# Reading a minibinder's interface with KdsC

The target is 3-deoxy-D-manno-octulosonate 8-phosphate phosphatase KdsC, from a bacterium of the FCB group. The sequence shown may be a single domain of the protein.

Target sequence: MAKRKDQIDNLAKKIKLLILDVDGVLTDNSLYLDDRGIESKKFNVVDGMGIWLAQKAKIEVALISGRPSKATEFRALHLKIKHVYLGELDKIRAYQKLKRNLNVKDEEIAFVGDDILDVPVLEQVGLPICVENANPEVKKFVKLVTKAKGGEGAVREVVEIILKAKRINPLEWVS

The starting binder is a three-helix miniprotein of 65 residues: GFQRLRDLFNELGDEELFEEFTRRFMPISAKLEKSKGDEEHQKYANQIDELYAEYERIIEAKLAQ

The predicted pose of the binder on its target:
Amino acid sequence: MAKRKDQIDNLAKKIKLLILDVDGVLTDNSLYLDDRGIESKKFNVVDGMGIWLAQKAKIEVALISGRPSKATEFRALHLKIKHVYLGELDKIRAYQKLKRNLNVKDEEIAFVGDDILDVPVLEQVGLPICVENANPEVKKFVKLVTKAKGGEGAVREVVEIILKAKRINPLEWVS
Amino acid sequence: GFQRLRDLFNELGDEELFEEFTRRFMPISAKLEKSKGDEEHQKYANQIDELYAEYERIIEAKLAQ
């Protein structure tokens, strides 16, 4: 398995843009509805730290979500994520716009998804990734499956793989 | 609202303006999260809506140039 690890490291070291699905990736897919019908989401702070580490390492982070969500927008603003596409049922359209705006190529992009709407983008990116508890059909389209579940540190795990492949040590930032 | 503002930021691409907006958003969002009762919650929700509208106007003016 050393050769598979080297394969992933070679892909991960090229990554300049990390694109994340939201529901099922940054969350565990739970819905919290109150008496007014207001939907809220649970985000994991470990993933938030992961996103901060990626941005400090000059890896752009973007969100592409099929759902409009104020909770997602608040979370993105709290994390200072500049590129957020909400309510995007056609994720390939947002993907192509990101490539143009950021002048990045497919091989420089990682995407983390969990369900069949992610497949068109997963088929294009240089490092297609899904979470441990992704839809089983999605796992056929990725090169990496996280050990952590969506909403439980999966994004932090992905960032750490990318930083390690780039030989970037975040411990040097805390000294 | 938030969807309109996000679409405008995506179109403009001005990172410095986004950082300025975020710096103003964060303290209001923190107060909203800690608000008690409907009156206090509505006060900070209104301040966020006003901030959205302010930056929508700023970005629309920049895109019109």

The site on the target includes a helix bearing Lys70, Glu73, Phe74, Leu77 and His78, a loop running from Lys80 to Lys82, and a strand bearing His83 and Val84. All structures and binding outcomes here are computed predictions, not measurements. Each variant mutates the best binder design so far and is compared with it.

## Along the target's helix and strand

What happens with histidine in place of Thr22 and methionine in place of Ala45? The binder's Thr22 only grazes target Leu77 and Lys80, and Ala45 has no lasting contact.

Prediction: The pair is computed to be favorable and is carried forward. His22 hydrogen-bonds to the backbone of target Leu77 and rests against Lys80, while Met45 reaches target Lys70 and Phe74. The larger side chains probably fill unused space, though neither can be credited alone.

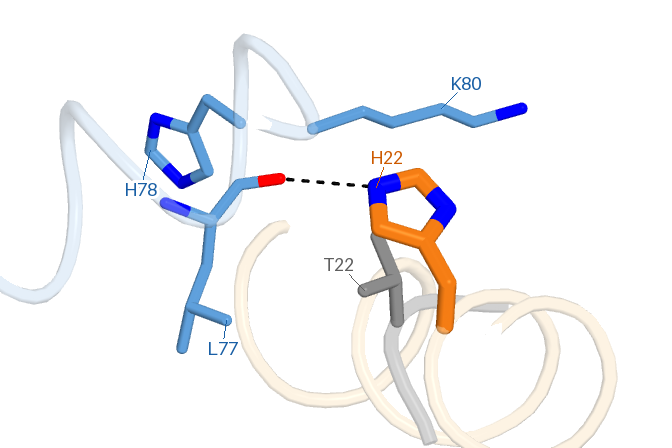
Histidine (orange) in place of the binder's Thr22 (gray), with target Leu77, His78 and Lys80 in blue. Here and below, any dashes link polar atoms that lie close in one sampled model; the description keeps to bonds found in a majority of the models.

How does the binder fare with methionine in place of Gln3, glutamate in place of Arg6 and isoleucine in place of Phe18? Gln3 and Arg6 hydrogen-bond to the target backbone at Val84 and Ile81, respectively. Arg6 also touches target Lys82 and Val84, and Phe18 lies against Lys80 and Lys82.

Prediction: The predicted effect is strongly negative. No reliable bound arrangement emerges, so there are no new contacts to interpret. Losing both backbone hydrogen bonds may contribute.

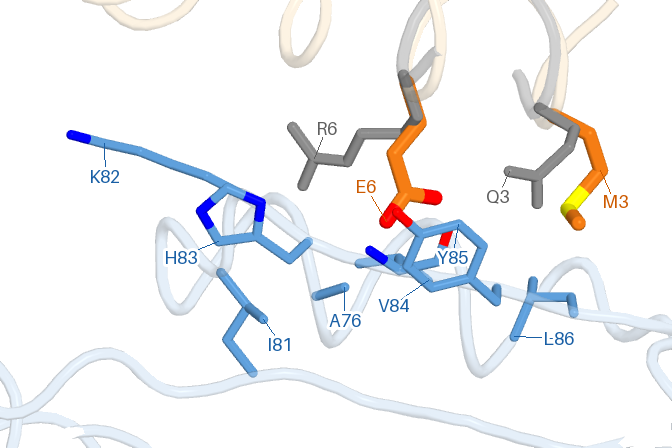
Glutamate in place of Arg6 and methionine in place of Gln3, overlaid on the earlier design's pose near target Ile81, Lys82 and Val84.

What follows from glycine in place of Arg6 and tryptophan in place of both Phe25 and Tyr52? Arg6 meets target Ile81, Lys82 and Val84; Phe25 covers Phe74, Leu77 and His78; Tyr52 touches Leu77.

Prediction: This variant is inferior by the score. The tryptophans keep the same partners, but Gly6 merely brushes target Lys82, and the binder's Phe21, Met26 and Ile48 lose their contacts with the target helix. A gap at position 6 or crowding by the larger rings could be responsible.

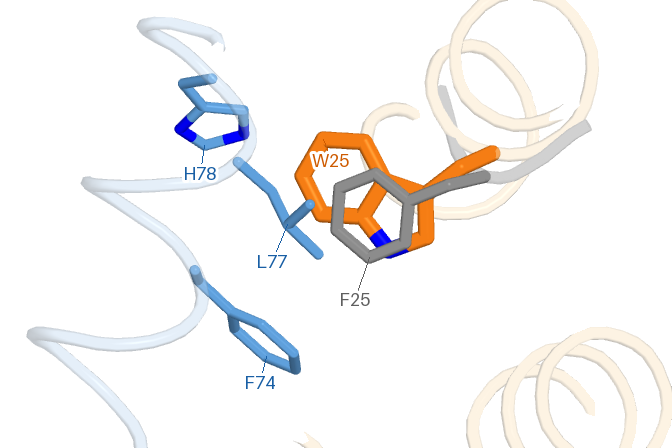
Tryptophan in place of Phe25, beside target Phe74, Leu77 and His78.

What is the effect of leucine in place of His22 and glycine in place of Phe25? From the binder's second helix, His22 contacts target Leu77 and Lys80, and Phe25 contacts Phe74, Leu77 and His78.

Prediction: The change is computed to be highly unfavorable. Leu22 keeps its neighbors without the hydrogen bond, while Gly25 scarcely reaches target Leu77. Removing the ring probably leaves a hollow in the interface, and glycine also tends to destabilize helices.

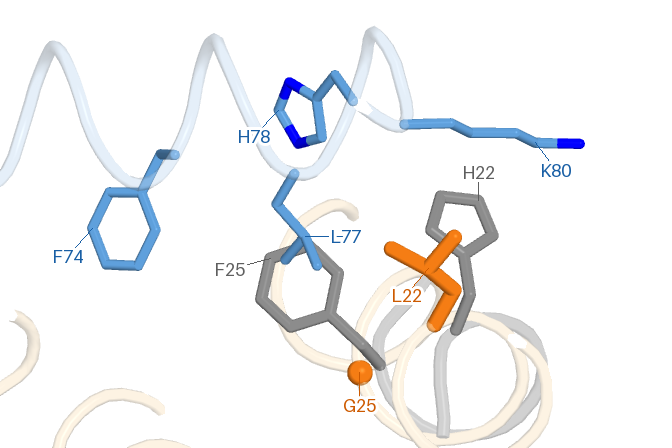
Leucine in place of His22 and glycine in place of Phe25, with target Phe74, Leu77, His78 and Lys80.

## The binder's first helix and its neighbors

What comes of lysine in place of both Phe2 and Phe21, with arginine in place of Asp38? Phe2 sits among target Glu73, Leu77, Val84 and Leu86, Phe21 touches Leu77, and Asp38 forms a salt bridge with target Arg36.

Prediction: By the score this variant is far inferior, and its position on the target is uncertain. Charges on a largely nonpolar patch and repulsion from target Arg36 are both plausible causes.

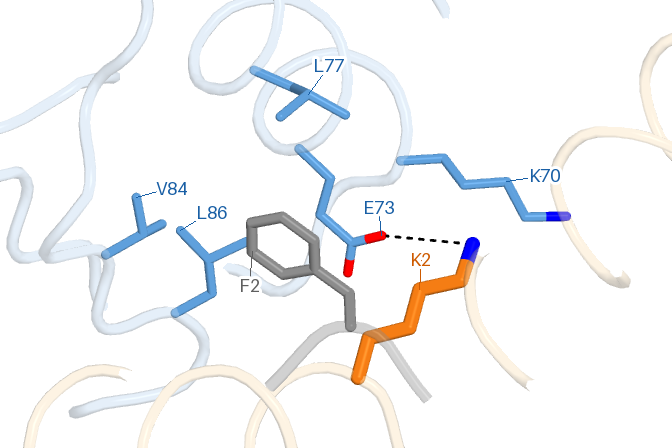
Lysine in place of Phe2, near target Glu73, Leu77, Val84 and Leu86.

How does the design respond to isoleucine in place of Asn10, aspartate in place of Phe18 and phenylalanine in place of Tyr52? Asn10 hydrogen-bonds to target His83, Phe18 leans on Lys80 and Lys82, and Tyr52 meets Leu77.

Prediction: The predicted effect is about neutral, and the mutations are not kept. Ile10 rests on target His83 and Phe52 on Leu77, while Asp18 hardly reaches Lys82. Neither the ring at position 18 nor the hydroxyl at 52 appears essential, although opposing effects could cancel.

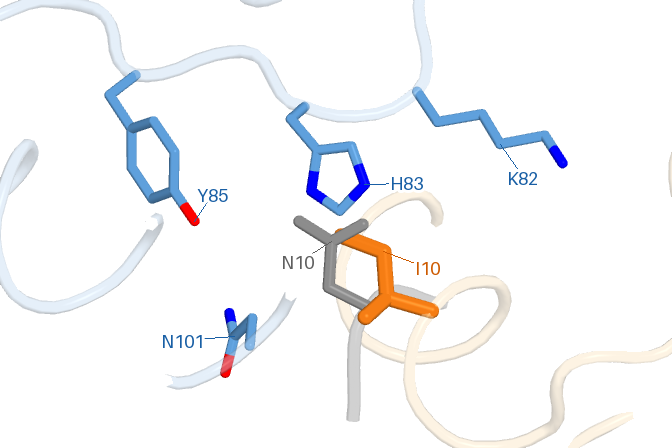
Isoleucine in place of Asn10, with target Lys82, His83 and Tyr85.

## The binder's second helix and its surroundings

What happens with tyrosine in place of Phe25, glutamine in place of Ser29 and tyrosine in place of Glu33? Phe25 lies over target Phe74, Leu77 and His78, Ser29 hydrogen-bonds to His78, and Glu33 skims that same histidine.

Prediction: Together they are computed to be unfavorable. Tyr25 retains only target Leu77, Gln29 bonds to the backbone of Phe74, and Tyr33 makes faint contact with Phe74. The added hydroxyl at position 25 may suit its nonpolar surroundings poorly.

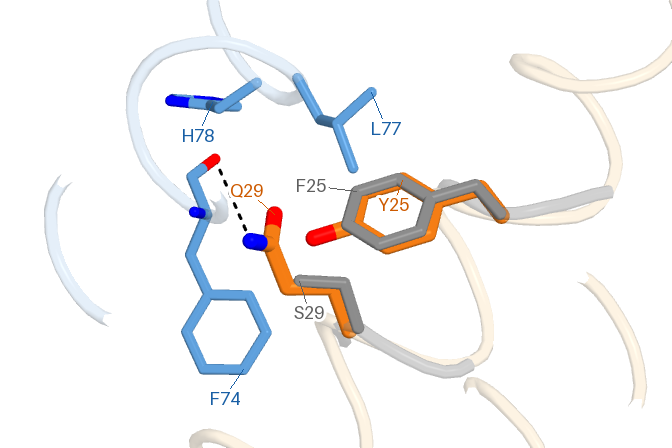
Tyrosine in place of Phe25 and glutamine in place of Ser29, facing target Phe74, Leu77 and His78.

What about aspartate in place of both Glu15 and Ser29, with phenylalanine in place of Asp49? Glu15 pairs with target Lys82, Ser29 bonds to His78, and Asp49 has no consistent partner.

Prediction: The variant is roughly level by the score and is set aside. Asp15 preserves the salt bridge, Asp29 preserves the hydrogen bond, and Phe49 finds no partner either. These conserved interactions probably explain why so little changes.

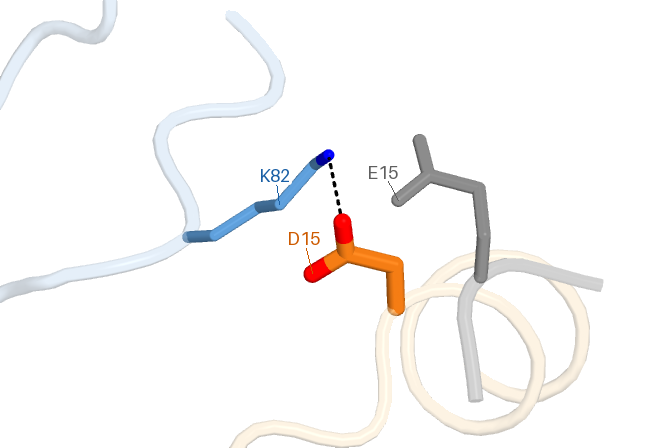
Aspartate in place of Glu15, next to target Lys82.

What results from glutamate in place of Phe25 and tryptophan in place of Tyr52? Both original rings touch target Leu77, and Phe25 also meets Phe74 and His78.

Prediction: A large negative effect is predicted, with no dependable model of the complex. Burying a carboxylate against nonpolar side chains is costly, which makes Glu25 a likely cause, though Trp52 may contribute.

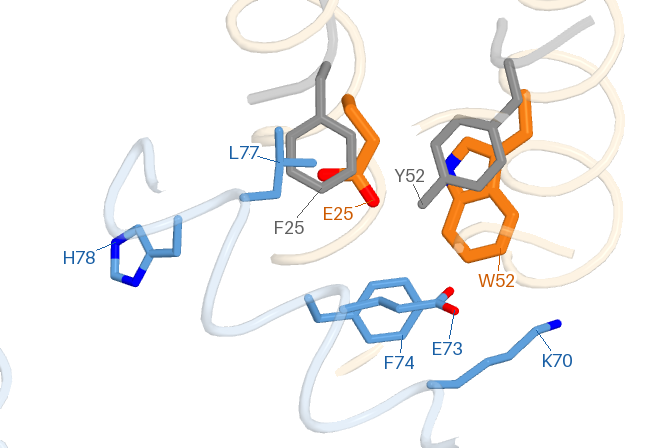
Glutamate in place of Phe25 and tryptophan in place of Tyr52, near target Phe74, Leu77 and His78.

How do lysine in place of His22, threonine in place of Met26 and phenylalanine in place of Ile48 affect the design? His22 contacts target Leu77 and Lys80, Met26 lies on His78, and Ile48 on Phe74.

Prediction: This set is computed to be very unfavorable, and the binder cannot be placed with confidence. Lys22 might repel target Lys80, or the altered shapes at 26 and 48 might fit badly, but no contacts are available to decide.

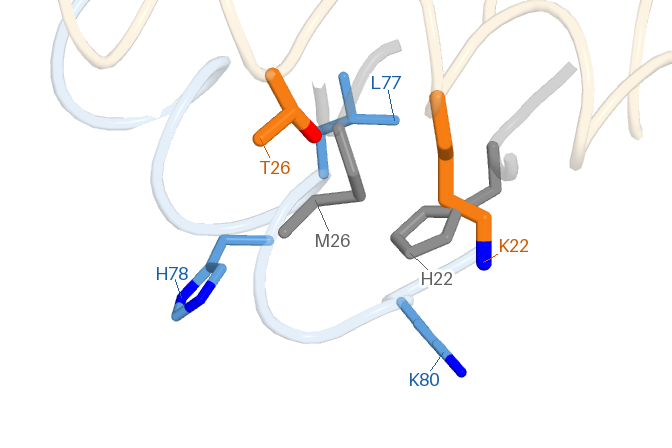
Lysine in place of His22 and threonine in place of Met26, with target Leu77, His78 and Lys80.

What follows from isoleucine in place of Phe25 and asparagine in place of Glu33? Phe25 spans target Phe74, Leu77 and His78, whereas Glu33 just reaches His78.

Prediction: The predicted effect is negative. Ile25 keeps only a glancing contact with target Leu77, and Asn33 has no stable partner. Hydrophobicity alone seems insufficient at position 25, where a branched side chain lacks the reach of a flat ring.

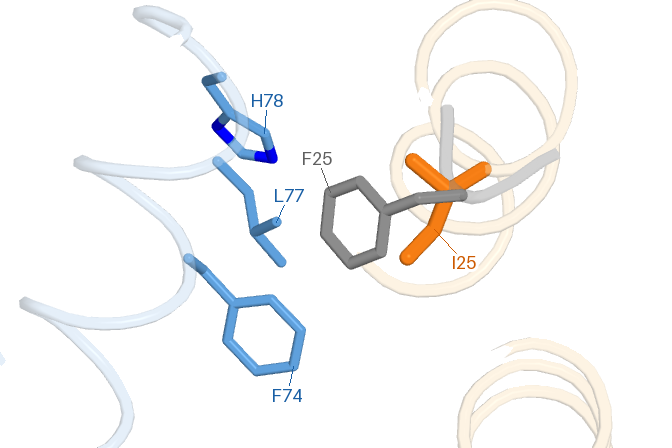
Isoleucine in place of Phe25, beside target Phe74, Leu77 and His78.

## Around the target's loop and strand

What is the effect of methionine in place of Gln3 and glycine in place of His22? The original residues hydrogen-bond to the target backbone at Val84 and Leu77, respectively, and His22 also touches Lys80.

Prediction: The pair is inferior by the score. Met3 only brushes target Leu86, and Gly22 loses steady contact altogether. The missing bond to the strand, the missing side chain at 22, or both could account for it.

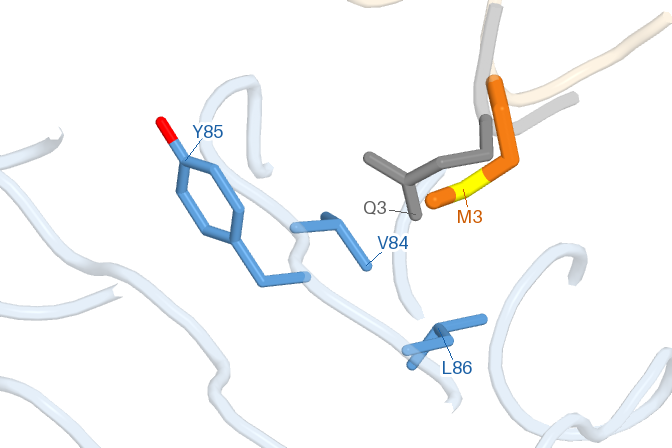
Methionine in place of Gln3, near target Val84, Tyr85 and Leu86.

How does the binder fare with arginine in place of Glu19 and valine in place of His22? Glu19 forms a salt bridge with target Lys80, and His22 touches that lysine while bonding to the Leu77 backbone.

Prediction: The change is computed to be about neutral and is not retained. Arg19 sits near the like charge of target Lys82, and Val22 lightly touches Leu77 and Lys80. A salt bridge gained between binder Arg6 and target Glu73 may compensate, or the lost interactions may matter little.

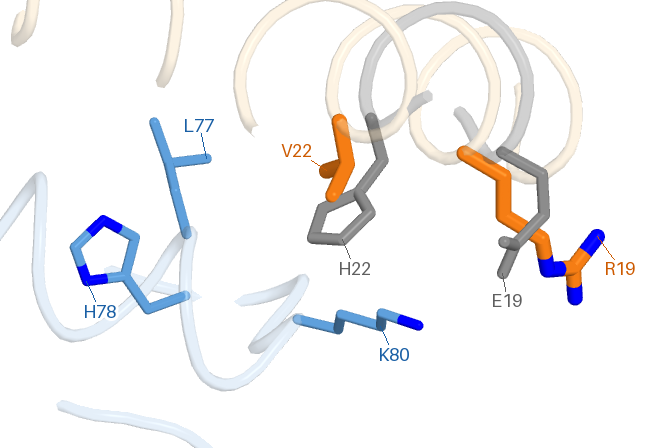
Valine in place of His22 and arginine in place of Glu19, with target Leu77, His78 and Lys80.

What comes of leucine in place of Arg6, methionine in place of Ser29 and glutamate in place of Ala30? Arg6 bonds to the backbone of target Ile81 and touches Lys82 and Val84, Ser29 bonds to His78, and Ala30 has no regular partner.

Prediction: The predicted effect is strongly positive, making this the best design so far, with all three mutations carried forward. Leu6 nestles against target Lys82 and Val84, Met29 settles on Phe74, and Glu30 makes no lasting contact. Nonpolar packing plausibly outweighs the lost hydrogen bonds, although no mutation is tested alone.

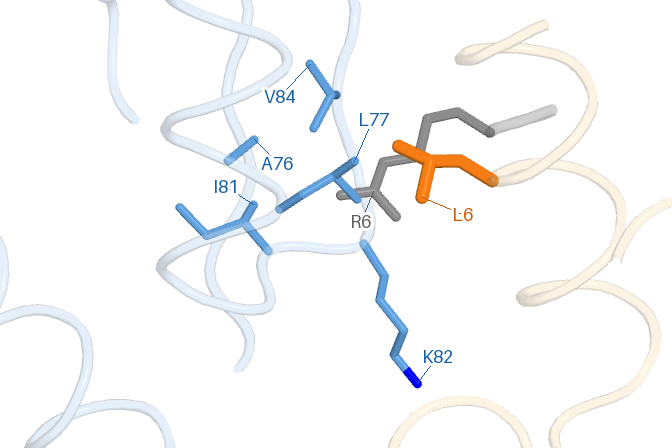
Leucine in place of Arg6, among target Leu77, Ile81, Lys82 and Val84.

What happens with lysine in place of Glu15 and glutamine in place of Glu19? These glutamates form salt bridges with target Lys82 and Lys80, respectively.

Prediction: This variant is computed to be unfavorable. Lys15 has no steady partner, while Gln19 hydrogen-bonds to target Lys80. Since an earlier variant tolerates arginine at 19, the likelier cause is charge reversal at 15 or the loss of both bridges together.

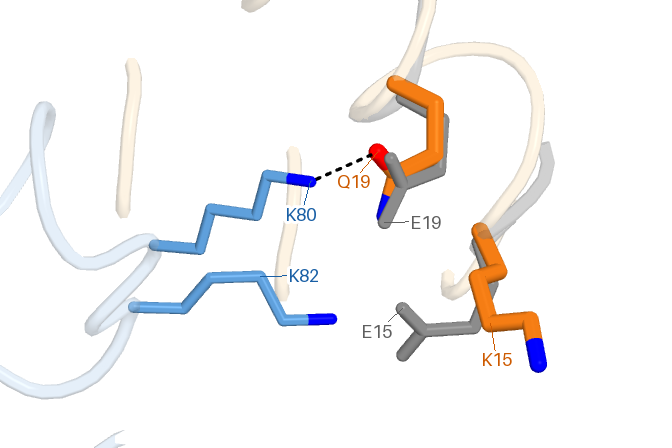
Glutamine in place of Glu19 and lysine in place of Glu15, opposite target Lys80 and Lys82.

## The patch around target Leu77

What results from alanine in place of Phe2 and glutamine in place of Phe25? Phe2 now contacts target Glu73, Leu77 and Val84, and Phe25 contacts Phe74 and Leu77.

Prediction: The variant is far inferior by the score, and no trustworthy binding arrangement is found. Removing both rings probably strips away much of the nonpolar cover around target Leu77.

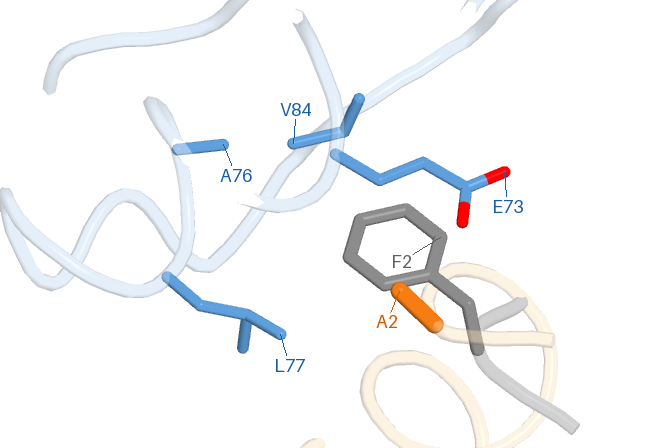
Alanine in place of Phe2, with target Glu73, Ala76, Leu77 and Val84.

## The whole interface

The best design overall carries Leu6, His22, Met29, Glu30 and Met45. It is far superior to the starting design by the score, and its interface is predicted with confidence.

Final sequence: GFQRLLDLFNELGDEELFEEFHRRFMPIMEKLEKSKGDEEHQKYMNQIDELYAEYERIIEAKLAQ

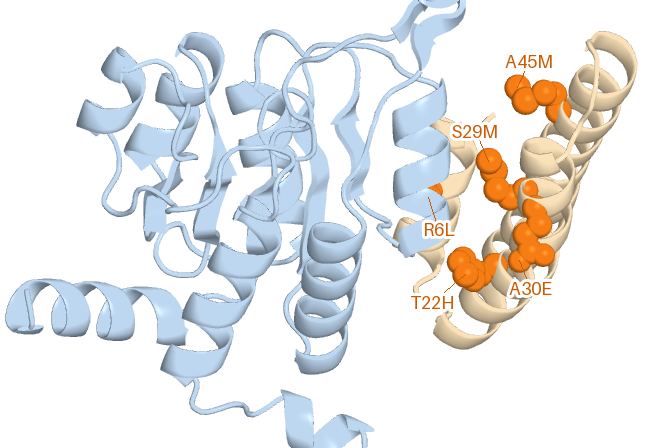
The final complex, with the target pale blue, the binder pale orange and side chains that differ from the start as orange spheres.

The predictions favor a binder that covers target Phe74, Leu77 and Val84 with nonpolar side chains. Phenylalanine at binder position 25 has the most consistent support: every variant replacing it fares worse, though each includes other mutations. The binder's Phe2, Phe21 and Tyr52 help enclose target Leu77, its Met29, Met45 and Ile48 gather around Phe74, and its Leu6 meets Val84.

Around that core, the predictions favor an acidic residue at binder position 15 facing target Lys82, and possibly glutamine at 3 to bond with the strand backbone. Positions 10, 18, 19 and 49 look more tolerant, and at 22 either histidine or valine can serve. They disfavor variants that put glycine at contact positions, charges at 2, 21 or 25, or a smaller, bulkier or more polar side chain in place of Phe25.